Antibody variants against a loop-rich site on a bacterial cysteine methyltransferase

This site on a bacterial cysteine methyltransferase posed a problem of mixed chemistry. Formed mostly by loops, it set leucine, methionine and phenylalanine side chains among charged residues and exposed backbone. An antibody had to cover the nonpolar parts while compensating the polar groups for the water it displaced.

Target sequence: MATLPPDEFKRAVYDLTRLIPAGRVSTYGAIARCIGASGASRRVGWALNQCFGEMPPVPAHRVVNRLGLLTGAVHFPVEAPMVDQLRAEGVEVFDNQVMGFDGVFWDPWKAGEW

Starting antibody Fv: VH: QVQLVQSGAEVKKPGSSVKVSCKASGYTFTDDHIHWVRQAPGQGLEWMGIIYPAEGDWYYNQRFKGRVTITADESTSTAYMELSSLRSEDTAVYYCARSVHVNGPLDYWGQGTLVTVSS VL: DIVMTQTPLSLSVTPGQPASISCRSSQSLLHNKGDNYLHWYLQKPGQSPQLLIYKASNRYSGVPDRFSGSGSGTDFTLKISRVEAEDVGVYYCMQSYPLPNTFGQGTKLEIK

Modelled complex:
Amino acid sequence: MATLPPDEFKRAVYDLTRLIPAGRVSTYGAIARCIGASGASRRVGWALNQCFGEMPPVPAHRVVNRLGLLTGAVHFPVEAPMVDQLRAEGVEVFDNQVMGFDGVFWDPWKAGEW
Amino acid sequence: QVQLVQSGAEVKKPGSSVKVSCKASGYTFTDDHIHWVRQAPGQGLEWMGIIYPAEGDWYYNQRFKGRVTITADESTSTAYMELSSLRSEDTAVYYCARSVHVNGPLDYWGQGTLVTVSS
Amino acid sequence: DIVMTQTPLSLSVTPGQPASISCRSSQSLLHNKGDNYLHWYLQKPGQSPQLLIYKASNRYSGVPDRFSGSGSGTDFTLKISRVEAEDVGVYYCMQSYPLPNTFGQGTKLEIK
């Protein structure tokens, strides 16, 4: 059950997404789980689709689905495609997939000072 | 003791559909991935697709796009593969298999389900 | 799709002798962190495939140490140092780097 109000949920998603290091990726589900909203992957996606005007910038390009697929790519500005932003950080992308996803996956759950 | 137990053999007519089940036990179903692989008689292995059951993320081999649907039911720890518009060339043993990670090996396999498509 | 090519397609070996199977991919399977996303399976007669080697060179739990994997990038080898009767079956390589995953054609191993 989602326990956060919509504005608090969105802020939590954005704050956690900002922690993803350049050259790494995380997933909608991992973010949802980390903020205590397991099963809210679609809500995470919706929140990230609205992030492009946020300050500090939200690196939404670093969030992909659990198979490493760039399902959110259609929502990115034409002048800053998701693929191009990932490649600029050294993430291999082919056919809207993060190549070698297991090797670049960043789990925000474990980033909490393990 | 990870197990993947598949539904029984089926005989189908051309043009019909088949839905094969794969019940998982011995691990947390929602943590891992389920793949489907088929093998026509006397032939090699052919990868059909993958699902991440916790979120329903899927990817199908383009060779089957439009005919294959892979689903999962978390409440019963069961994955399904449905193949529609069956042809005689679809006669094969259909396997489900698990990987821990999307880029990982297929470490546990079901026993296989023979689907025969015959007039 | 990445094409996986195995050689030979058939192999007849005297018991106790070594066997070597090659797998070549149409694109590199080497991740920049050093992992090769190439795996080997054995399908014994009448059985489901079973995992032997993962990430090119790591022996799966319970697999005898006479099996070893090597190679990187596009060229990979499975070796059996002393073939035994229970090693009979079809060996497959599989890449898991991009989706769709793809298998080699298989190499049938028989005992002379």

Every complex described here was modeled and every outcome computed from those models, so nothing was measured. Numbering runs sequentially along each chain. Antibody residues carry a VH or VL label, and unlabeled residues belong to the target. Each step was made on the running best and compared with it.

The first step, VH V102P, left predicted binding about the same, so the starting design was retained. The valine in CDR-H3 had rested against the target's Leu67 and Phe101, whereas proline touched Arg66 and Leu67. Elsewhere, VH Glu55 gained a salt bridge to Arg33, and VL Lys33 lost its hydrogen bond to the Gly103 backbone. Either compact nonpolar side chain seemed able to cover Leu67.

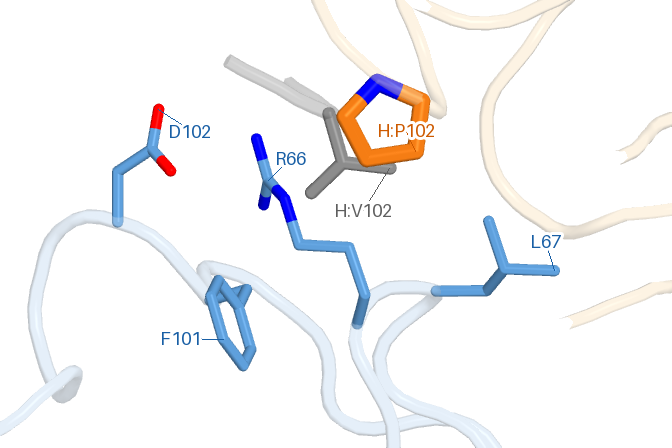
VH V102P beside the target's Arg66, Leu67, Phe101 and Asp102, with the old side chain gray, the new one orange and target residues blue. Only one of the repeated predictions is pictured each time, with dashes for its possible hydrogen bonds; only those that persist from model to model count as bonds in the text.

VL K33R was roughly neutral in the calculation and was not kept. Like lysine, arginine at this CDR-L1 position lay against Gly103, hydrogen-bonded to its backbone and held a positive charge near the target's Arg24. The replacement apparently preserved both the useful contact and any repulsion.

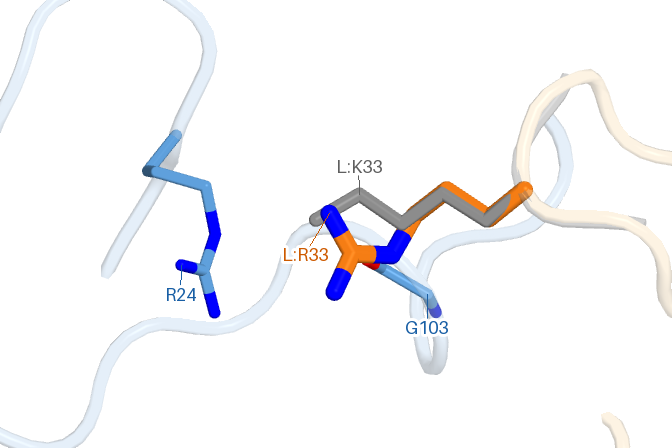
VL K33R with the target's Arg24 and Gly103.

VL Y37Q was predicted to diminish binding sharply, and tyrosine stayed. Its ring had lain against the target's Gly100, while glutamine found no stable contact. VL His31 and VL Lys33 lost their hydrogen bonds to the Gly100 and Gly103 backbones, and VL Tyr97 exchanged its bond to Glu92 for one to the Val98 backbone. Glycine leaves the main chain accessible to a flat ring, and the tyrosine may have steadied its neighbors against this loop.

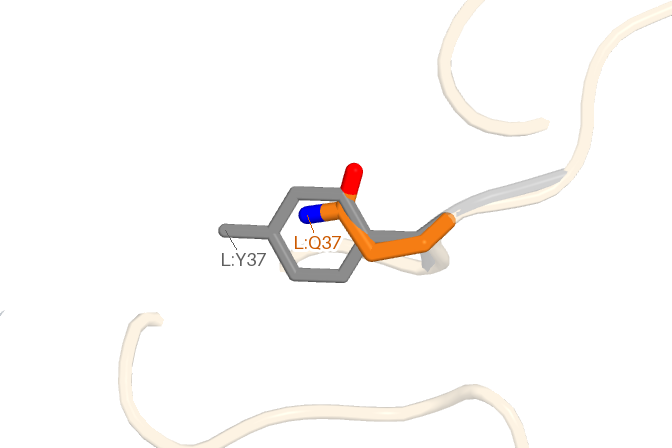
VL Y37Q, with the old binder superimposed on the new pose.

VH Y52Q + VL N32K was expected to enhance affinity and became the running best. In CDR-H2, glutamine maintained the contact that tyrosine had made with the target's Arg66. In CDR-L1, asparagine had only grazed Gly90, but the longer lysine reached its backbone and formed a hydrogen bond, although VL His31 lost its bond to Gly100. The added reach was a plausible source of the gain, but neither replacement was tried alone.

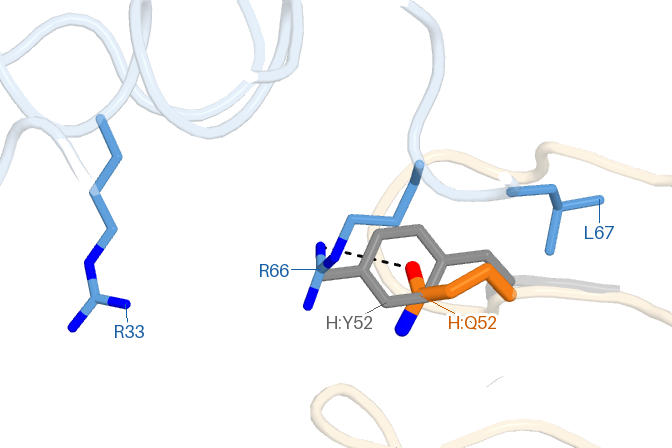
VH Y52Q near the target's Arg33, Arg66 and Leu67.

The calculation strongly disfavored VH D57G, which was dropped. The CDR-H2 aspartate had fitted against the target's Asn65, Arg66 and Leu67 and hydrogen-bonded to the Arg66 backbone. With glycine, the antibody could not be placed reliably, so there were no new contacts to interpret. Removing a short hydrogen-bond acceptor while loosening the loop probably cost it an anchor.

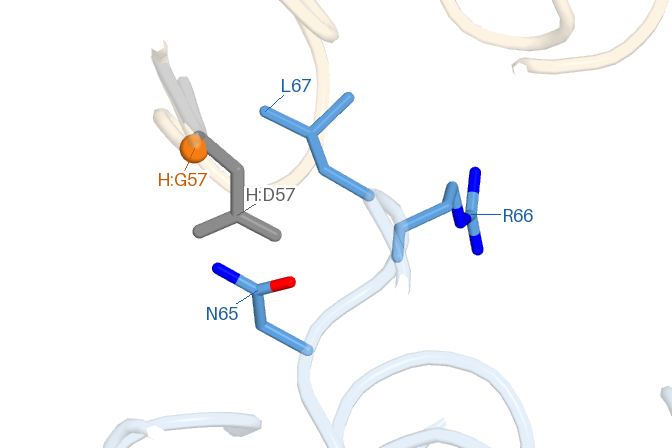
VH D57G alongside the target's Asn65, Arg66 and Leu67.

With VH E55A + D57P, predicted binding was greatly reduced, and the running best stood. VH Glu55 had touched the target's Gly29 and Arg66 and hydrogen-bonded to Ser41, while VH Asp57 had held the Arg66 backbone. Neither new side chain could supply such bonds, and proline might also have distorted the loop. The modeled pose was again too uncertain to read, and the loss could not be divided between the replacements.

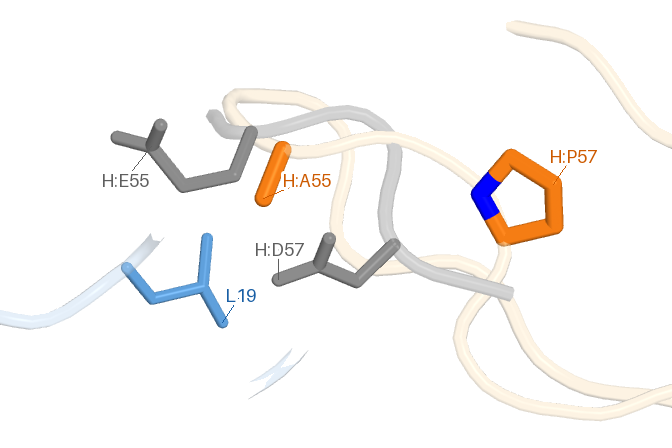
VH E55A + D57P and the target's Leu19, with the old binder superimposed on the new pose.

VL P98Q was predicted to boost binding and was carried forward. Both proline and glutamine at this CDR-L3 position leaned on the target's Met99, so the local contact did not explain the gain. Farther away, VH Glu55 formed a salt bridge with Arg66, VH Asn103 met Gly100, and VL His31 met Gly103. In exchange, VH Glu55 left Gly29 and VL His31 lost a hydrogen bond to the Met99 backbone. Releasing the proline constraint may have let the antibody settle differently.

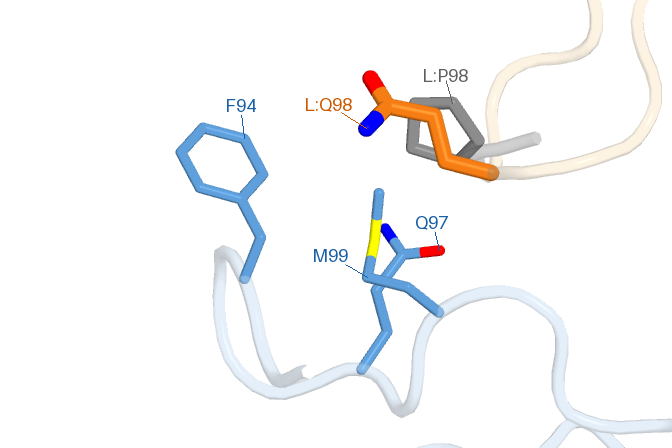
VL P98Q with the target's Phe94, Gln97 and Met99.

VL K33Q + L99T was expected to reduce affinity and was set aside. Glutamine touched the target's Gly103 as lysine had. VL Leu99 had bonded to Gln97 through its own backbone, and threonine both touched and hydrogen-bonded to that residue. VH Tyr59 also gained a bond to Asp95, and VL Gln98 reached Phe94. These contacts offered no clear reason for the decline.

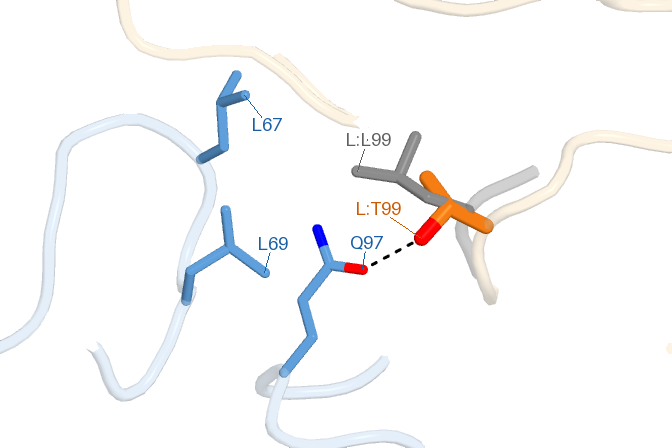
VL L99T near the target's Leu67, Leu69 and Gln97.

VH A54I + D57M was heavily disfavored by the calculation and was discarded. Isoleucine made fuller contact with the target's Arg66 than alanine had. Methionine kept the contact with Leu67 but lost the aspartate's contact with Asn65 and its hydrogen bond to the Arg66 backbone. Although the isoleucine could have contributed, every variant lacking VH Asp57 had fared badly, suggesting that nonpolar contact could not stand in for this polar bond.

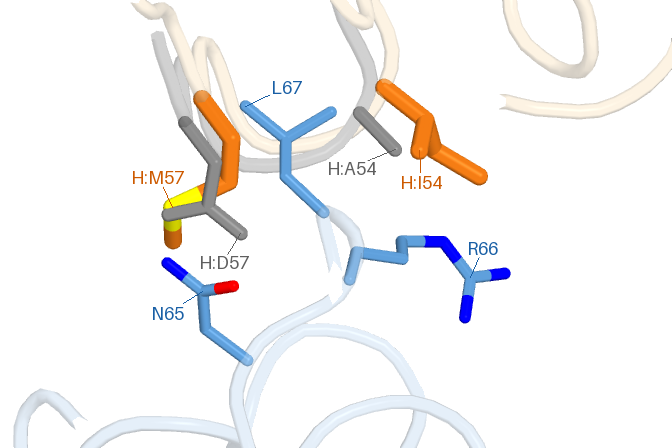
VH A54I + D57M beside the target's Asn65, Arg66 and Leu67.

Predicted binding was improved by VH H101T + VL H31D, which became the running best. VH His101 had simply rested against the target's Asp102, whereas threonine kept that contact and added a hydrogen bond, a natural pairing of hydroxyl and carboxylate. VL His31 had touched Gly100 and Gly103, but aspartate only brushed Gly103. The new bond offered the most visible explanation, though the pair left the credit unresolved.

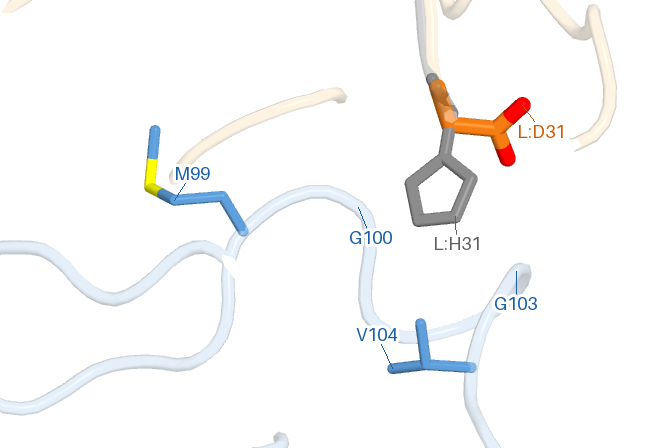
VL H31D with the target's Met99, Gly100, Gly103 and Val104.

VL K33H + Y97A was predicted to diminish binding and was not adopted. Histidine kept the lysine's contact with Gly103 and added a hydrogen bond to its backbone. VL Tyr97 had covered the target's Met99 and Gly100, bonded to Glu92 and shared a backbone-to-backbone bond with Gly100, whereas alanine scarcely reached Met99 and Gly100. Among other shifts, VH Glu55 lost its salt bridge and VL Tyr37 its bond to Gly103, while the VH Asp31 backbone gained a bond to Arg66. Loss of the tyrosine's ring and hydroxyl was the likelier cause, but it was not isolated.

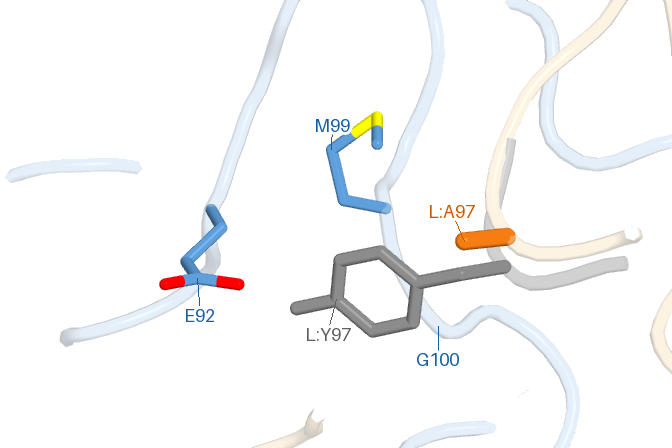
VL Y97A beside the target's Glu92, Met99 and Gly100.

After VH A54G + T101R, predicted binding was essentially unchanged, and the running best stayed in place. Glycine gave up the alanine's contact with the target's Arg66, and arginine touched Asp102 without the threonine's hydrogen bond. Arg66 lost its salt bridge to VH Glu55 but gained hydrogen bonds with VH Gln52 and the VH Asp31 backbone. These changes may have offset one another, and the threonine's bond did not appear indispensable.

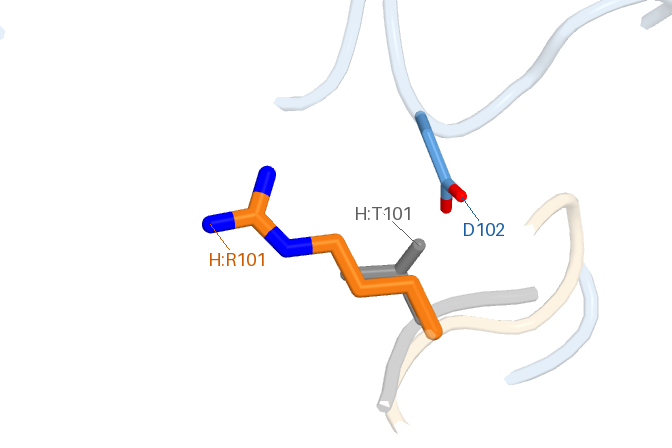
VH T101R and the target's Asp102.

VH E55L was expected to reduce affinity, so glutamate was retained. Leucine still touched the target's Ser41 and Arg66, but could make neither the hydrogen bond to the former nor the salt bridge to the latter. VH Ala54 also lost contact with Arg66. This polar corner seemed to reward the carboxylate more than similar bulk alone.

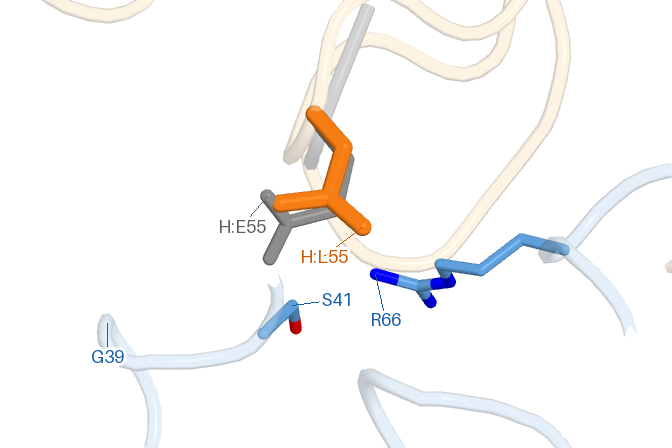
VH E55L near the target's Gly39, Ser41 and Arg66.

The calculation disfavored VH N103R, and it was not carried forward. The CDR-H3 asparagine had nestled against the target's Gly100 and Asp102 and hydrogen-bonded to the backbones of Phe101 and Asp102. Arginine kept the bond from its own backbone to Asp102, but its side chain bonded instead to Gln97 and the Leu67 and Val98 backbones. VL Tyr37 gained a bond to Gly100, while VH Ala54 and VH Thr101 lost close packing with Arg66 and Asp102, respectively. The short amide probably fitted this loop better than the long, flexible cation.

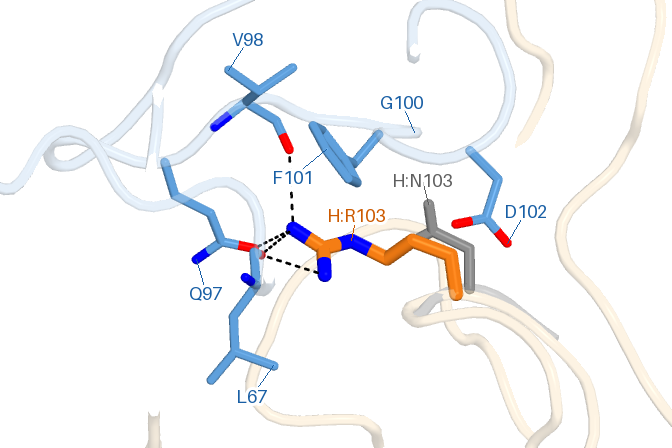
VH N103R among the target's Leu67, Gln97, Val98, Gly100, Phe101 and Asp102.

The best design overall carried VH Y52Q + H101T and VL H31D + N32K + P98Q. Its predicted binding was greatly improved over the start, and its interface was modeled with confidence.

Final Fv: VH: QVQLVQSGAEVKKPGSSVKVSCKASGYTFTDDHIHWVRQAPGQGLEWMGIIQPAEGDWYYNQRFKGRVTITADESTSTAYMELSSLRSEDTAVYYCARSVTVNGPLDYWGQGTLVTVSS VL: DIVMTQTPLSLSVTPGQPASISCRSSQSLLDKKGDNYLHWYLQKPGQSPQLLIYKASNRYSGVPDRFSGSGSGTDFTLKISRVEAEDVGVYYCMQSYQLPNTFGQGTKLEIK

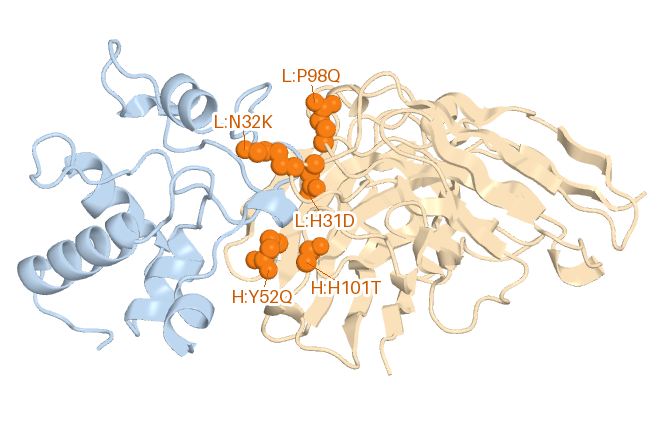
The whole final complex, with the target pale blue, the antibody pale orange and side chains that differ from the start as orange spheres.

Taken together, the predictions favored a binder that satisfied the target's exposed backbone with well-placed polar groups. The clearest preferences were VH Asp57 against the Arg66 backbone, VH Asn103 against the Phe101 and Asp102 backbones, and the carboxylate of VH Glu55 between Ser41 and Arg66. Along the target loop from Met99 to Gly103, they favored the aromatic VL Tyr37 and, less certainly, VL Tyr97. Valine or proline served at VH position 102, and lysine or arginine at VL position 33. Glutamine was preferred to proline at VL position 98, while VH Gln52 with VL Lys32, and VH Thr101 with VL Asp31, were supported only as pairs. The calculations argued against removing the CDR-H2 carboxylates, shrinking those VL tyrosines, or exchanging the compact amide of VH Asn103 for a long charged side chain, even one that made new hydrogen bonds.